Antibody variants against Replication factor A protein 3

The target is Replication factor A protein 3 from Sordariomycetes, whose residues carry no prefix: MEPISTPRVSGRYIESYINKNVMIVGKVIQVRGTEALIDADGQISINLTAQEHLTPGNACQIIGKVNTDLSIKVLTSKDLGDNVDYNVVQSVVDATQQYREMFVFDN

The starting antibody Fv has heavy (H:) and light (L:) chains, each numbered sequentially: VH: EVQLVQSGAEVKKPGSSVKVSCKASGYTFTDYVISWVRQAPGQGLEWMGEIDPKYGDAYYAQKFQGRVTITADESTSTAYMELSSLRSEDTAVYYCARRKNGGIFILDYWGQGTLVTVSS VL: NFMLTQPHSVSESPGKTVTISCTRSSGSIDSNWLQWYQQRPGSAPTTVIYRAKERASGVPDRFSGSIDSSSNSASLTISGLKTEDEADYYCQSIDFDTFELVFGGGTKLTVL

Folding the sequences together gives this model.
């Protein structure tokens, strides 16, 4: 069995990934302590670790597990700066999801 | 069986302080934020503040900043709310309630409430 | 900073339908952060609707929630009213500028 890759997801797809690890790229809206709000085709609440640093206004990449309330418990994050084209990000997500739709992926 | 059990009712004089306890059981205490909400007789719900017990970080509603102190003791799974310089307007039922860190900000379990009466 | 405005009271007969509104004063209302609580006299609040539309466990399907973006409001609808539905109802959201929880003023439902 191959290792399960971390699919690229956004707000419109996140309900299909409850209890699974995902990769999300979005704009950091606000941060307080270990709680953050990002916009990644919809607003998503993030539970950060103490080691994560996100900057409001910048893009970020989140790898984490989707909770049943659609929030994400982070495993790792990356600051992507303030020069990210979110239309391109969403196009990549949509293409990734369309690929999965063409092939049956359960898990 | 998540439970939040609060300390008993209190009668206080103006100018004094009150400290209400909230003992949690049935879950991992440090996985959830404890919020405090009060309700004056015949009035609505009013959020006072909260604590993340994992880090000891407390946050307060602007209205109560400077008068409220919220703490937690991990060893006893107990959160505390202390309100100082009490006035008759502070007569209310005080609730503790929990929410996930980083969730949808829902108060999913509530304590039974603690009546604090401030009278001269 | 925003407020959530609810009617002070509503009343309706058993078996009928009632709708309780919750209007956000500034910024767009968002279903992900909109909750409804029921508080019976002498009791702590309990959750009835979360994320604007989702019923909490054990809540009858005659309770439903909705969002109207054009009026910037949420609604709690209770059909087939029963006398046990007589309670105070609160909407709640979060202000992400301050991370403060925001409650509506509350609505007293009377079942006549």
């Amino acid at each position: 069995m191959e290792p399960i890759s971390t699919p690229r997801v956004s707000g419109r797809y996140i309900e299909s990934y409850i209890n699974k690890n995902v990769m999300i790229v979005g704009k950091v809206i606000q941060v307080r302590g270990t709680e953050a709000l990002i916009d990644a085709d919809g607003q998503i609440s993030i539970n950060l670790t103490a080691q994560e640093h996100l900057t409001p206004g910048n893009a970020c990449q989140i790898i984490g597990k989707v909770n049943t309330d659609l929030s994400i418990k982070v495993l790792t994050s990356k600051d992507l700066g303030d020069n990210v084209d979110y239309n391109v990000v969403q196009s990549v997500v949509d293409a990734t999801q369309q690929y999965r739709e063409m092939f049956v992926f359960d898990n | 069986e998540v439970q939040l059990v609060q300390s008993g009712a209190e009668v206080k004089k103006p100018g004094s302080s009150v400290k209400v306890s909230c003992k949690a059981s049935g879950y991992t205490f440090t996985d959830y934020v404890i919020s405090w909400v009060r309700q004056a007789p015949g009035q609505g719900l009013e959020w006072m503040g909260e604590i993340d017990p994992k880090y000891g970080d407390a946050y307060y509603a602007q209205k109560f900043q400077g008068r409220v102190t919220i703490t937690a003791d991990e060893s006893t799974s107990t959160a505390y709310m202390e309100l100082s310089s009490l006035r008759s307007e502070d007569t209310a039922v005080y609730y503790c309630a929990r929410r996930k860190n980083g969730g949808i900000f829902i108060l999913d379990y509530w304590g039974q409430g603690t009546l604090v009466t401030v009278s001269s | 900073n925003f407020m959530l405005t609810q009617p002070h009271s509503v009343s309706e007969s058993p078996g009928k339908t009632v709708t309780i509104s919750c209007t956000r004063s500034s910024g767009s209302i968002d279903s992900n952060w909109l909750q409804w609580y029921q508080q019976r006299p002498g009791s702590a609040p309990t959750t009835v609707i979360y994320r604007a539309k989702e019923r909490a466990s054990g809540v009858p399907d005659r309770f439903s929630g909705s969002i109207d973006s054009s009026s910037n409001s949420a609604s709690l609808t209770i059909s087939g009213l029963k006398t046990e539905d007589e309670a105070d109802y609160y909407c709640q959201s979060i202000d992400f500028d301050t991370f403060e929880l925001v409650f509506g003023g509350g609505t007293k439902l009377t079942v006549l």

Every structure and binding effect here is computed rather than measured.

1. The first trial pairs H:G102L with L:D30W. In CDR-H3, the glycine's backbone hydrogen-bonds to E35 and S45, while the CDR-L1 aspartate grazes Q43. Is this variant worth synthesizing for tighter binding? No, it is predicted to bind far worse, and the starting design remains the parent. No reliable pose emerges. Leucine may crowd a close backbone approach, though either substitution could be responsible.

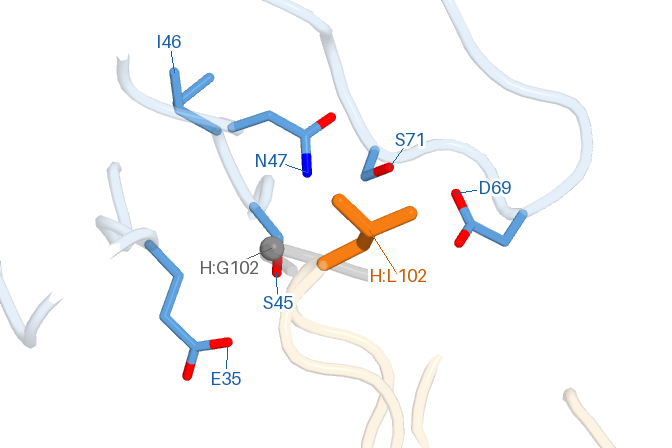
H:G102L near E35, S45 and N47, with the old side chain gray, the new one orange and target residues blue. Here and below, any dashes link polar atoms that lie close in one sampled model; the description keeps to bonds found in a majority of the models.

2. Next come H:N101D and L:F99L. The CDR-H3 asparagine hydrogen-bonds to T34 and touches E35, and the CDR-L3 phenylalanine lies across strand residues Q30, V31 and R32. Is the pair likely to make the binder stickier? No, it is predicted to be far less sticky, and its placement is uncertain. Aspartate might repel E35, and leucine might cover the strand less well.

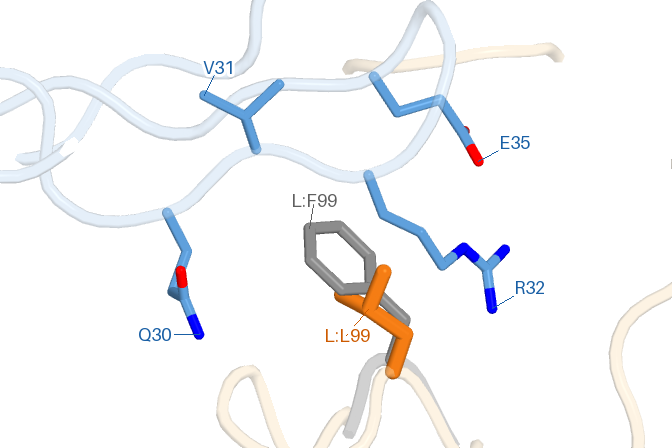
L:F99L beside Q30, V31, R32 and E35, overlaid on the parent's pose.

3. Consider H:Y59G with H:I104P. The CDR-H2 tyrosine rests against R32, and the CDR-H3 isoleucine meets D69 in a target loop. Are these gain-of-affinity substitutions? No, computed affinity falls sharply. Without a dependable structure, we can only suspect that glycine removes support for R32 or that proline distorts CDR-H3.

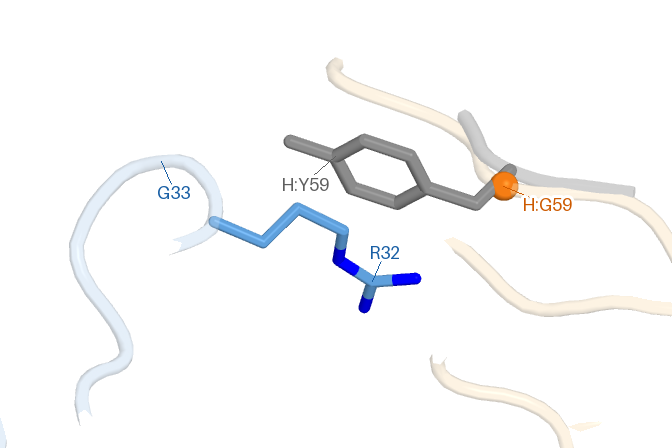
H:Y59G near R32 and G33, overlaid on the parent's pose.

4. H:N101Q lengthens the side chain that meets T34 and E35, while H:G103L replaces a CDR-H3 glycine whose backbone bonds to S45. Does this variant bind more tightly than the parent? No, far less tightly in the prediction, which finds no convincing arrangement. Either substitution might disturb the loop's hydrogen bonds.

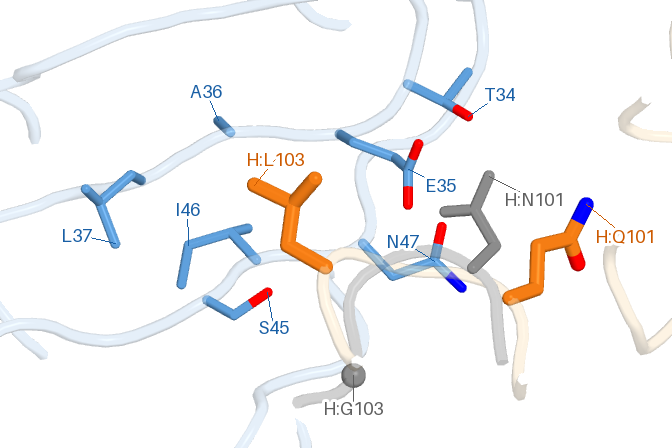
H:N101Q and H:G103L near T34, E35 and S45, overlaid on the parent's pose.

5. In CDR-L3, L:F96S removes a ring that touches L37, and L:D97G removes an aspartate that brushes Q30. Would you synthesize this one for tighter binding? Yes, its predicted binding improves, and it becomes the parent. The serine makes only faint contacts, but the glycine's backbone bonds to Q30. H:F105 now meets L37 and L:N32 bonds to Q43's backbone, while H:Y55 leaves A50 and L:W33 loses its Q43 hydrogen bond. Perhaps the smaller pair lets neighboring loops settle closer.

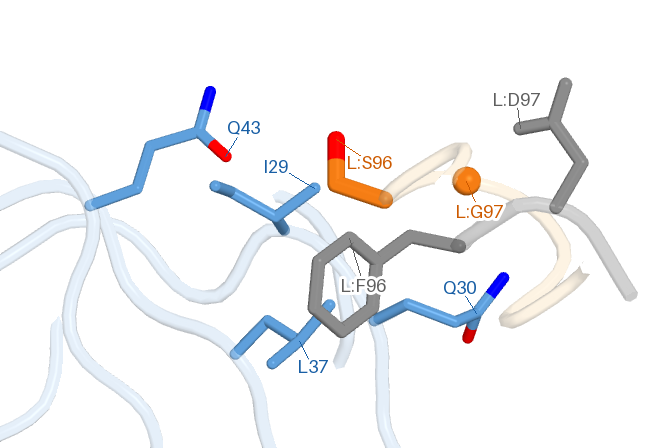
L:F96S and L:D97G with I29, Q30, L37 and Q43.

6. H:I104E alone replaces the isoleucine lying against D69. Should we expect a stickier binder? No, the prediction is a much less sticky one. Glutamate still touches D69, so repulsion between the acids is a likely cause. H:G103 also loses its S45 bond and L:F99 its V31 contact, and new hydrogen bonds to T68 and Q43 apparently cannot compensate.

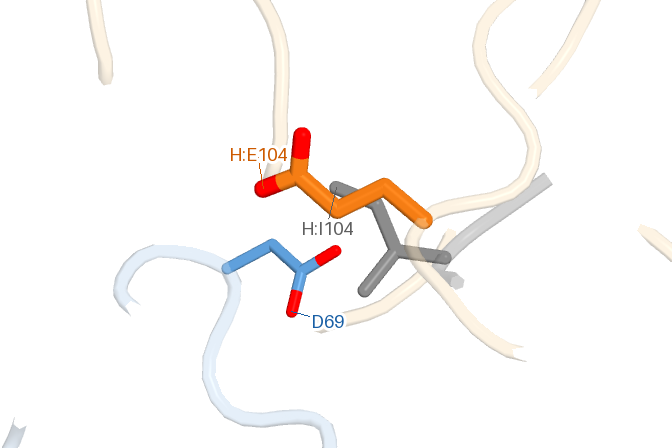
H:I104E beside D69.

7. Now take H:I104H, again facing D69, with L:S96M, where serine skims I29, Q30, L37 and Q43. Does affinity rise? No, modelled affinity drops. Histidine bonds to D69's backbone and touches L70, and methionine fits against I29, L37 and Q43. However, H:F105 loses L37 and L:N32 loses its Q43 bond. Both contacts arrived when L:96 shrank, so renewed bulk there may hold these neighbors away.

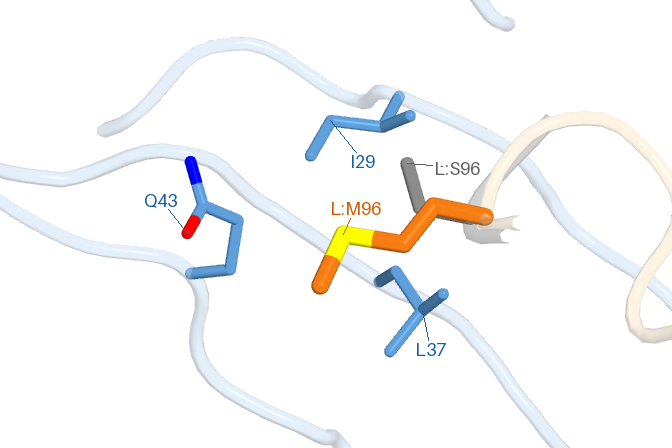
L:S96M among I29, L37 and Q43.

8. H:Y59S shortens the side chain against R32, and L:N32D alters the CDR-L1 asparagine bonded to Q43's backbone. Is binding tighter than the parent's? No, it is computed to be far weaker, with no trustworthy pose. Losing the ring may matter, as may aspartate's inability to donate the hydrogen bonds that an amide can.

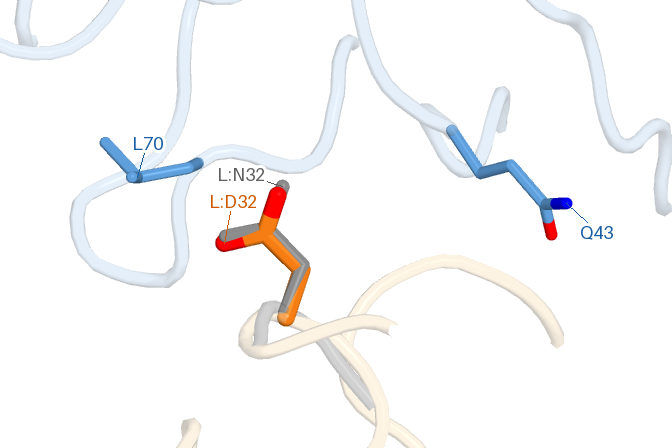
L:N32D near Q43 and L70, overlaid on the parent's pose.

9. H:F105N exchanges the CDR-H3 ring touching L37 for a small amide. Is it worth making for tighter binding? No, it is expected to bind far worse. The complex cannot be modelled with confidence, but this lone substitution suggests that the ring matters, probably by covering hydrophobic L37 or supporting its own loop.

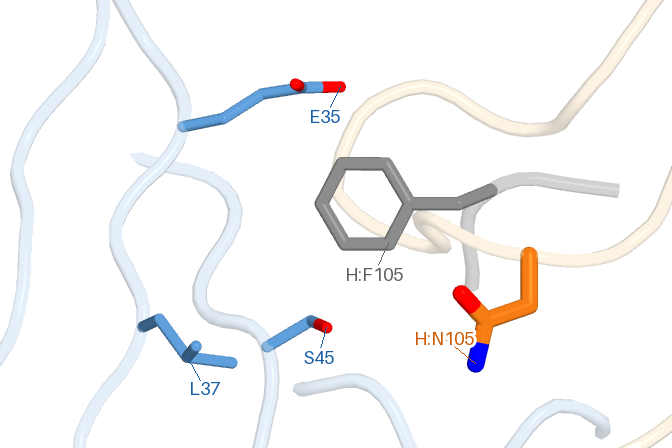
H:F105N with E35, L37 and S45.

10. This trial combines L:D30S and L:F99W. In the parent, the aspartate touches Q43 and the phenylalanine spans Q30, V31, R32, E35 and L37. Will the binder be stickier? No, it is predicted to be less sticky. Serine hardly reaches Q43, although L:S96 gains a bond there. Tryptophan adds A36, but the salt bridge from H:E50 to R32 disappears. The larger ring may shift R32, costing more than the added surface returns.

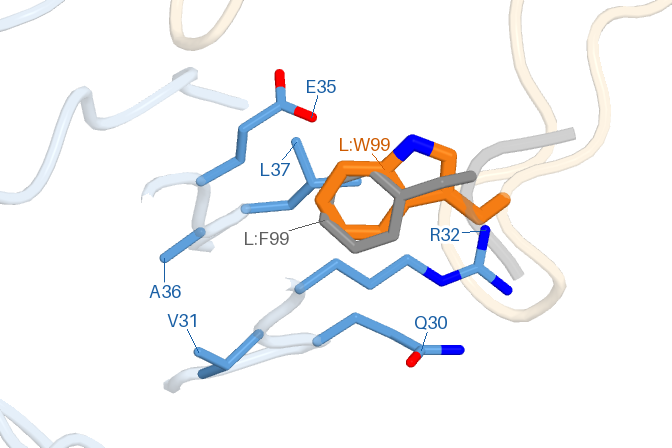
L:F99W with Q30, V31, R32, E35, A36 and L37.

11. H:Y59R and L:F99V replace two rings that contact R32, the second also covering its neighbors. Is this a gain in affinity? No, the computed loss is large, and the binding geometry is unresolved. Arginine could repel R32, and valine is probably too short to cover phenylalanine's patch.

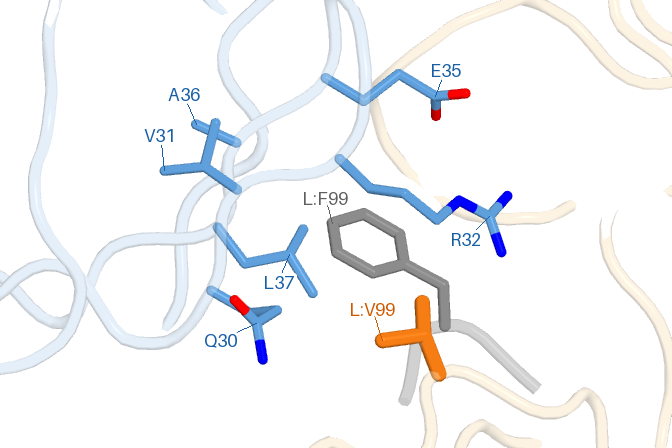
L:F99V near Q30, R32 and L37, overlaid on the parent's pose.

12. H:V33Y enlarges a CDR-H1 valine that scarcely reaches E35, and L:W33F trims a framework tryptophan lying over L37, Q43, I44 and S45. Does the variant hold the target more tightly than the parent? Yes, in the prediction it does, and both substitutions carry forward. Tyrosine touches and hydrogen-bonds to E35, while phenylalanine keeps all those contacts except I44. L:R51 gains a salt bridge to E15 and L:S96 a bond to Q43, though H:N101 loses contact with E35. Longer reach, a neater fit or both may explain the gain.

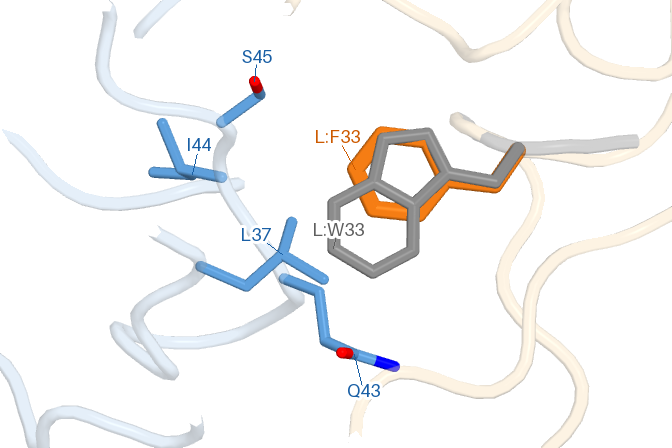
L:W33F with L37, Q43, I44 and S45.

13. H:G103R puts a long, charged side chain where glycine bonds through its backbone to S45. Is this worth synthesizing for tighter binding? Yes, modelled binding improves, making it the new parent. Arginine keeps the backbone bond, lies along N67 and D69, and forms a salt bridge with D69. That pairing plausibly outweighs the loss of the E15 salt bridge and of hydrogen bonds from H:Y33 to E35 and L:D30 to Q43's backbone.

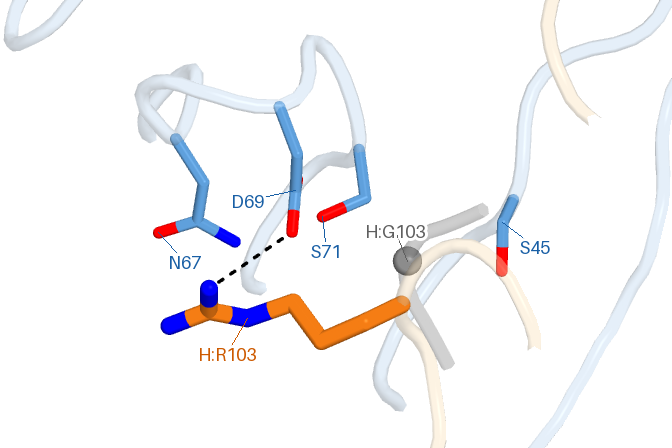
H:G103R with S45, N67, D69 and S71.

14. Consider H:G102P with L:N32F. The glycine's backbone bonds to E35 and S45, and the asparagine bonds to Q43's backbone. Are they likely to add stickiness? No, predicted binding is much weaker. Those bonds vanish, phenylalanine lies against D69 and L70 instead, and H:N101 loses T34 and E35. Proline only grazes E35. Its rigid backbone lacks an amide hydrogen and probably suits this site poorly, although phenylalanine may share the blame.

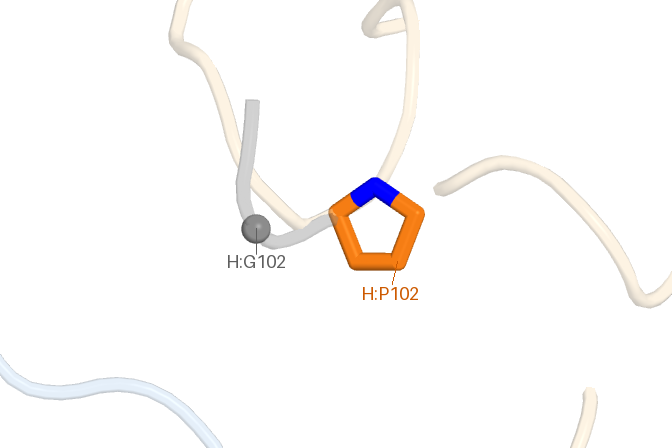
H:G102P, with the parent overlaid on the variant's pose.

15. H:N101F replaces the amide meeting T34 and E35, while L:F99R replaces the ring covering Q30 through R32 and E35 through L37. Do these substitutions raise affinity? No, computed affinity falls steeply, and the parent stays. With no credible pose, the reasons are conjecture: phenylalanine cannot reproduce the amide's hydrogen bonding, and arginine brings positive charge toward R32.

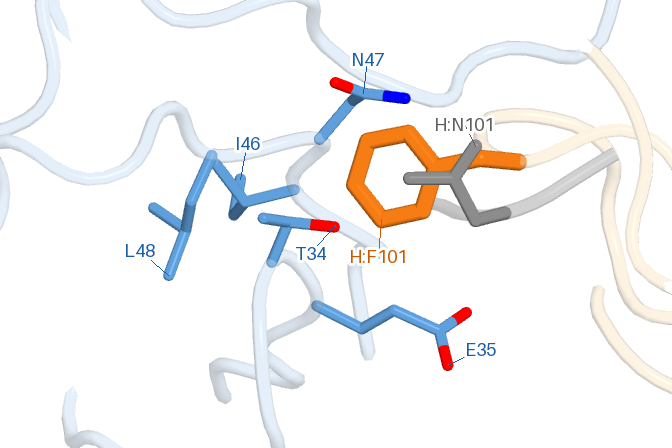
H:N101F near T34, E35 and N47, overlaid on the parent's pose.

The best design carries L:F96S, L:D97G, H:V33Y, L:W33F and H:G103R. Its modelled interface is confident, and it is predicted to bind far better than the start.

Its sequence is: VH: EVQLVQSGAEVKKPGSSVKVSCKASGYTFTDYYISWVRQAPGQGLEWMGEIDPKYGDAYYAQKFQGRVTITADESTSTAYMELSSLRSEDTAVYYCARRKNGRIFILDYWGQGTLVTVSS VL: NFMLTQPHSVSESPGKTVTISCTRSSGSIDSNFLQWYQQRPGSAPTTVIYRAKERASGVPDRFSGSIDSSSNSASLTISGLKTEDEADYYCQSIDSGTFELVFGGGTKLTVL

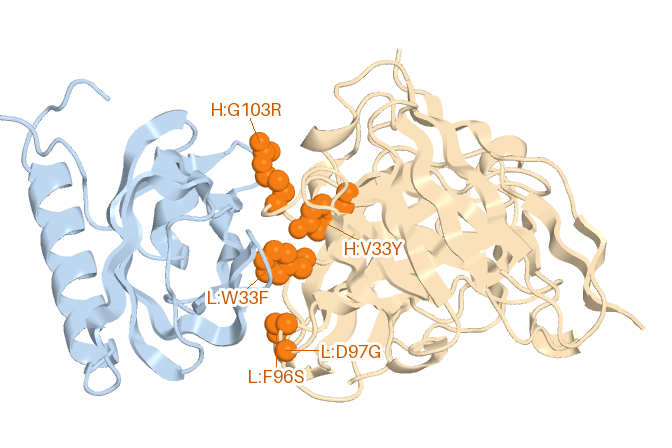
The whole final complex, with the target pale blue, the binder pale orange and side chains that differ from the start as orange spheres.

What, then, does this target want from a binder? The predictions favor a CDR-H3 that hydrogen-bonds to T34, E35 and S45, with asparagine at H:101 and glycine at H:102, followed by arginine and isoleucine facing D69. They favor phenylalanines at H:105, L:33 and L:99 around L37, and tyrosines at H:59 and H:33 against R32 and E35. Those two charged target residues pair with H:E50 and H:R99, respectively. Small residues at L:96 and L:97, together with L:D30 and L:N32, supply hydrogen bonds to Q43 and Q30.

The clearest things to avoid, each tested alone, are an acid at H:104 and a small polar replacement for H:F105. Paired substitutions also argue, less directly, against bulk at L:96 and against replacing H:Y59, H:N101, H:G102, L:N32 or L:F99. Added contacts seem to help predicted binding only when the central hydrogen bonds, the R32 salt bridge and the aromatic cover of L37 survive.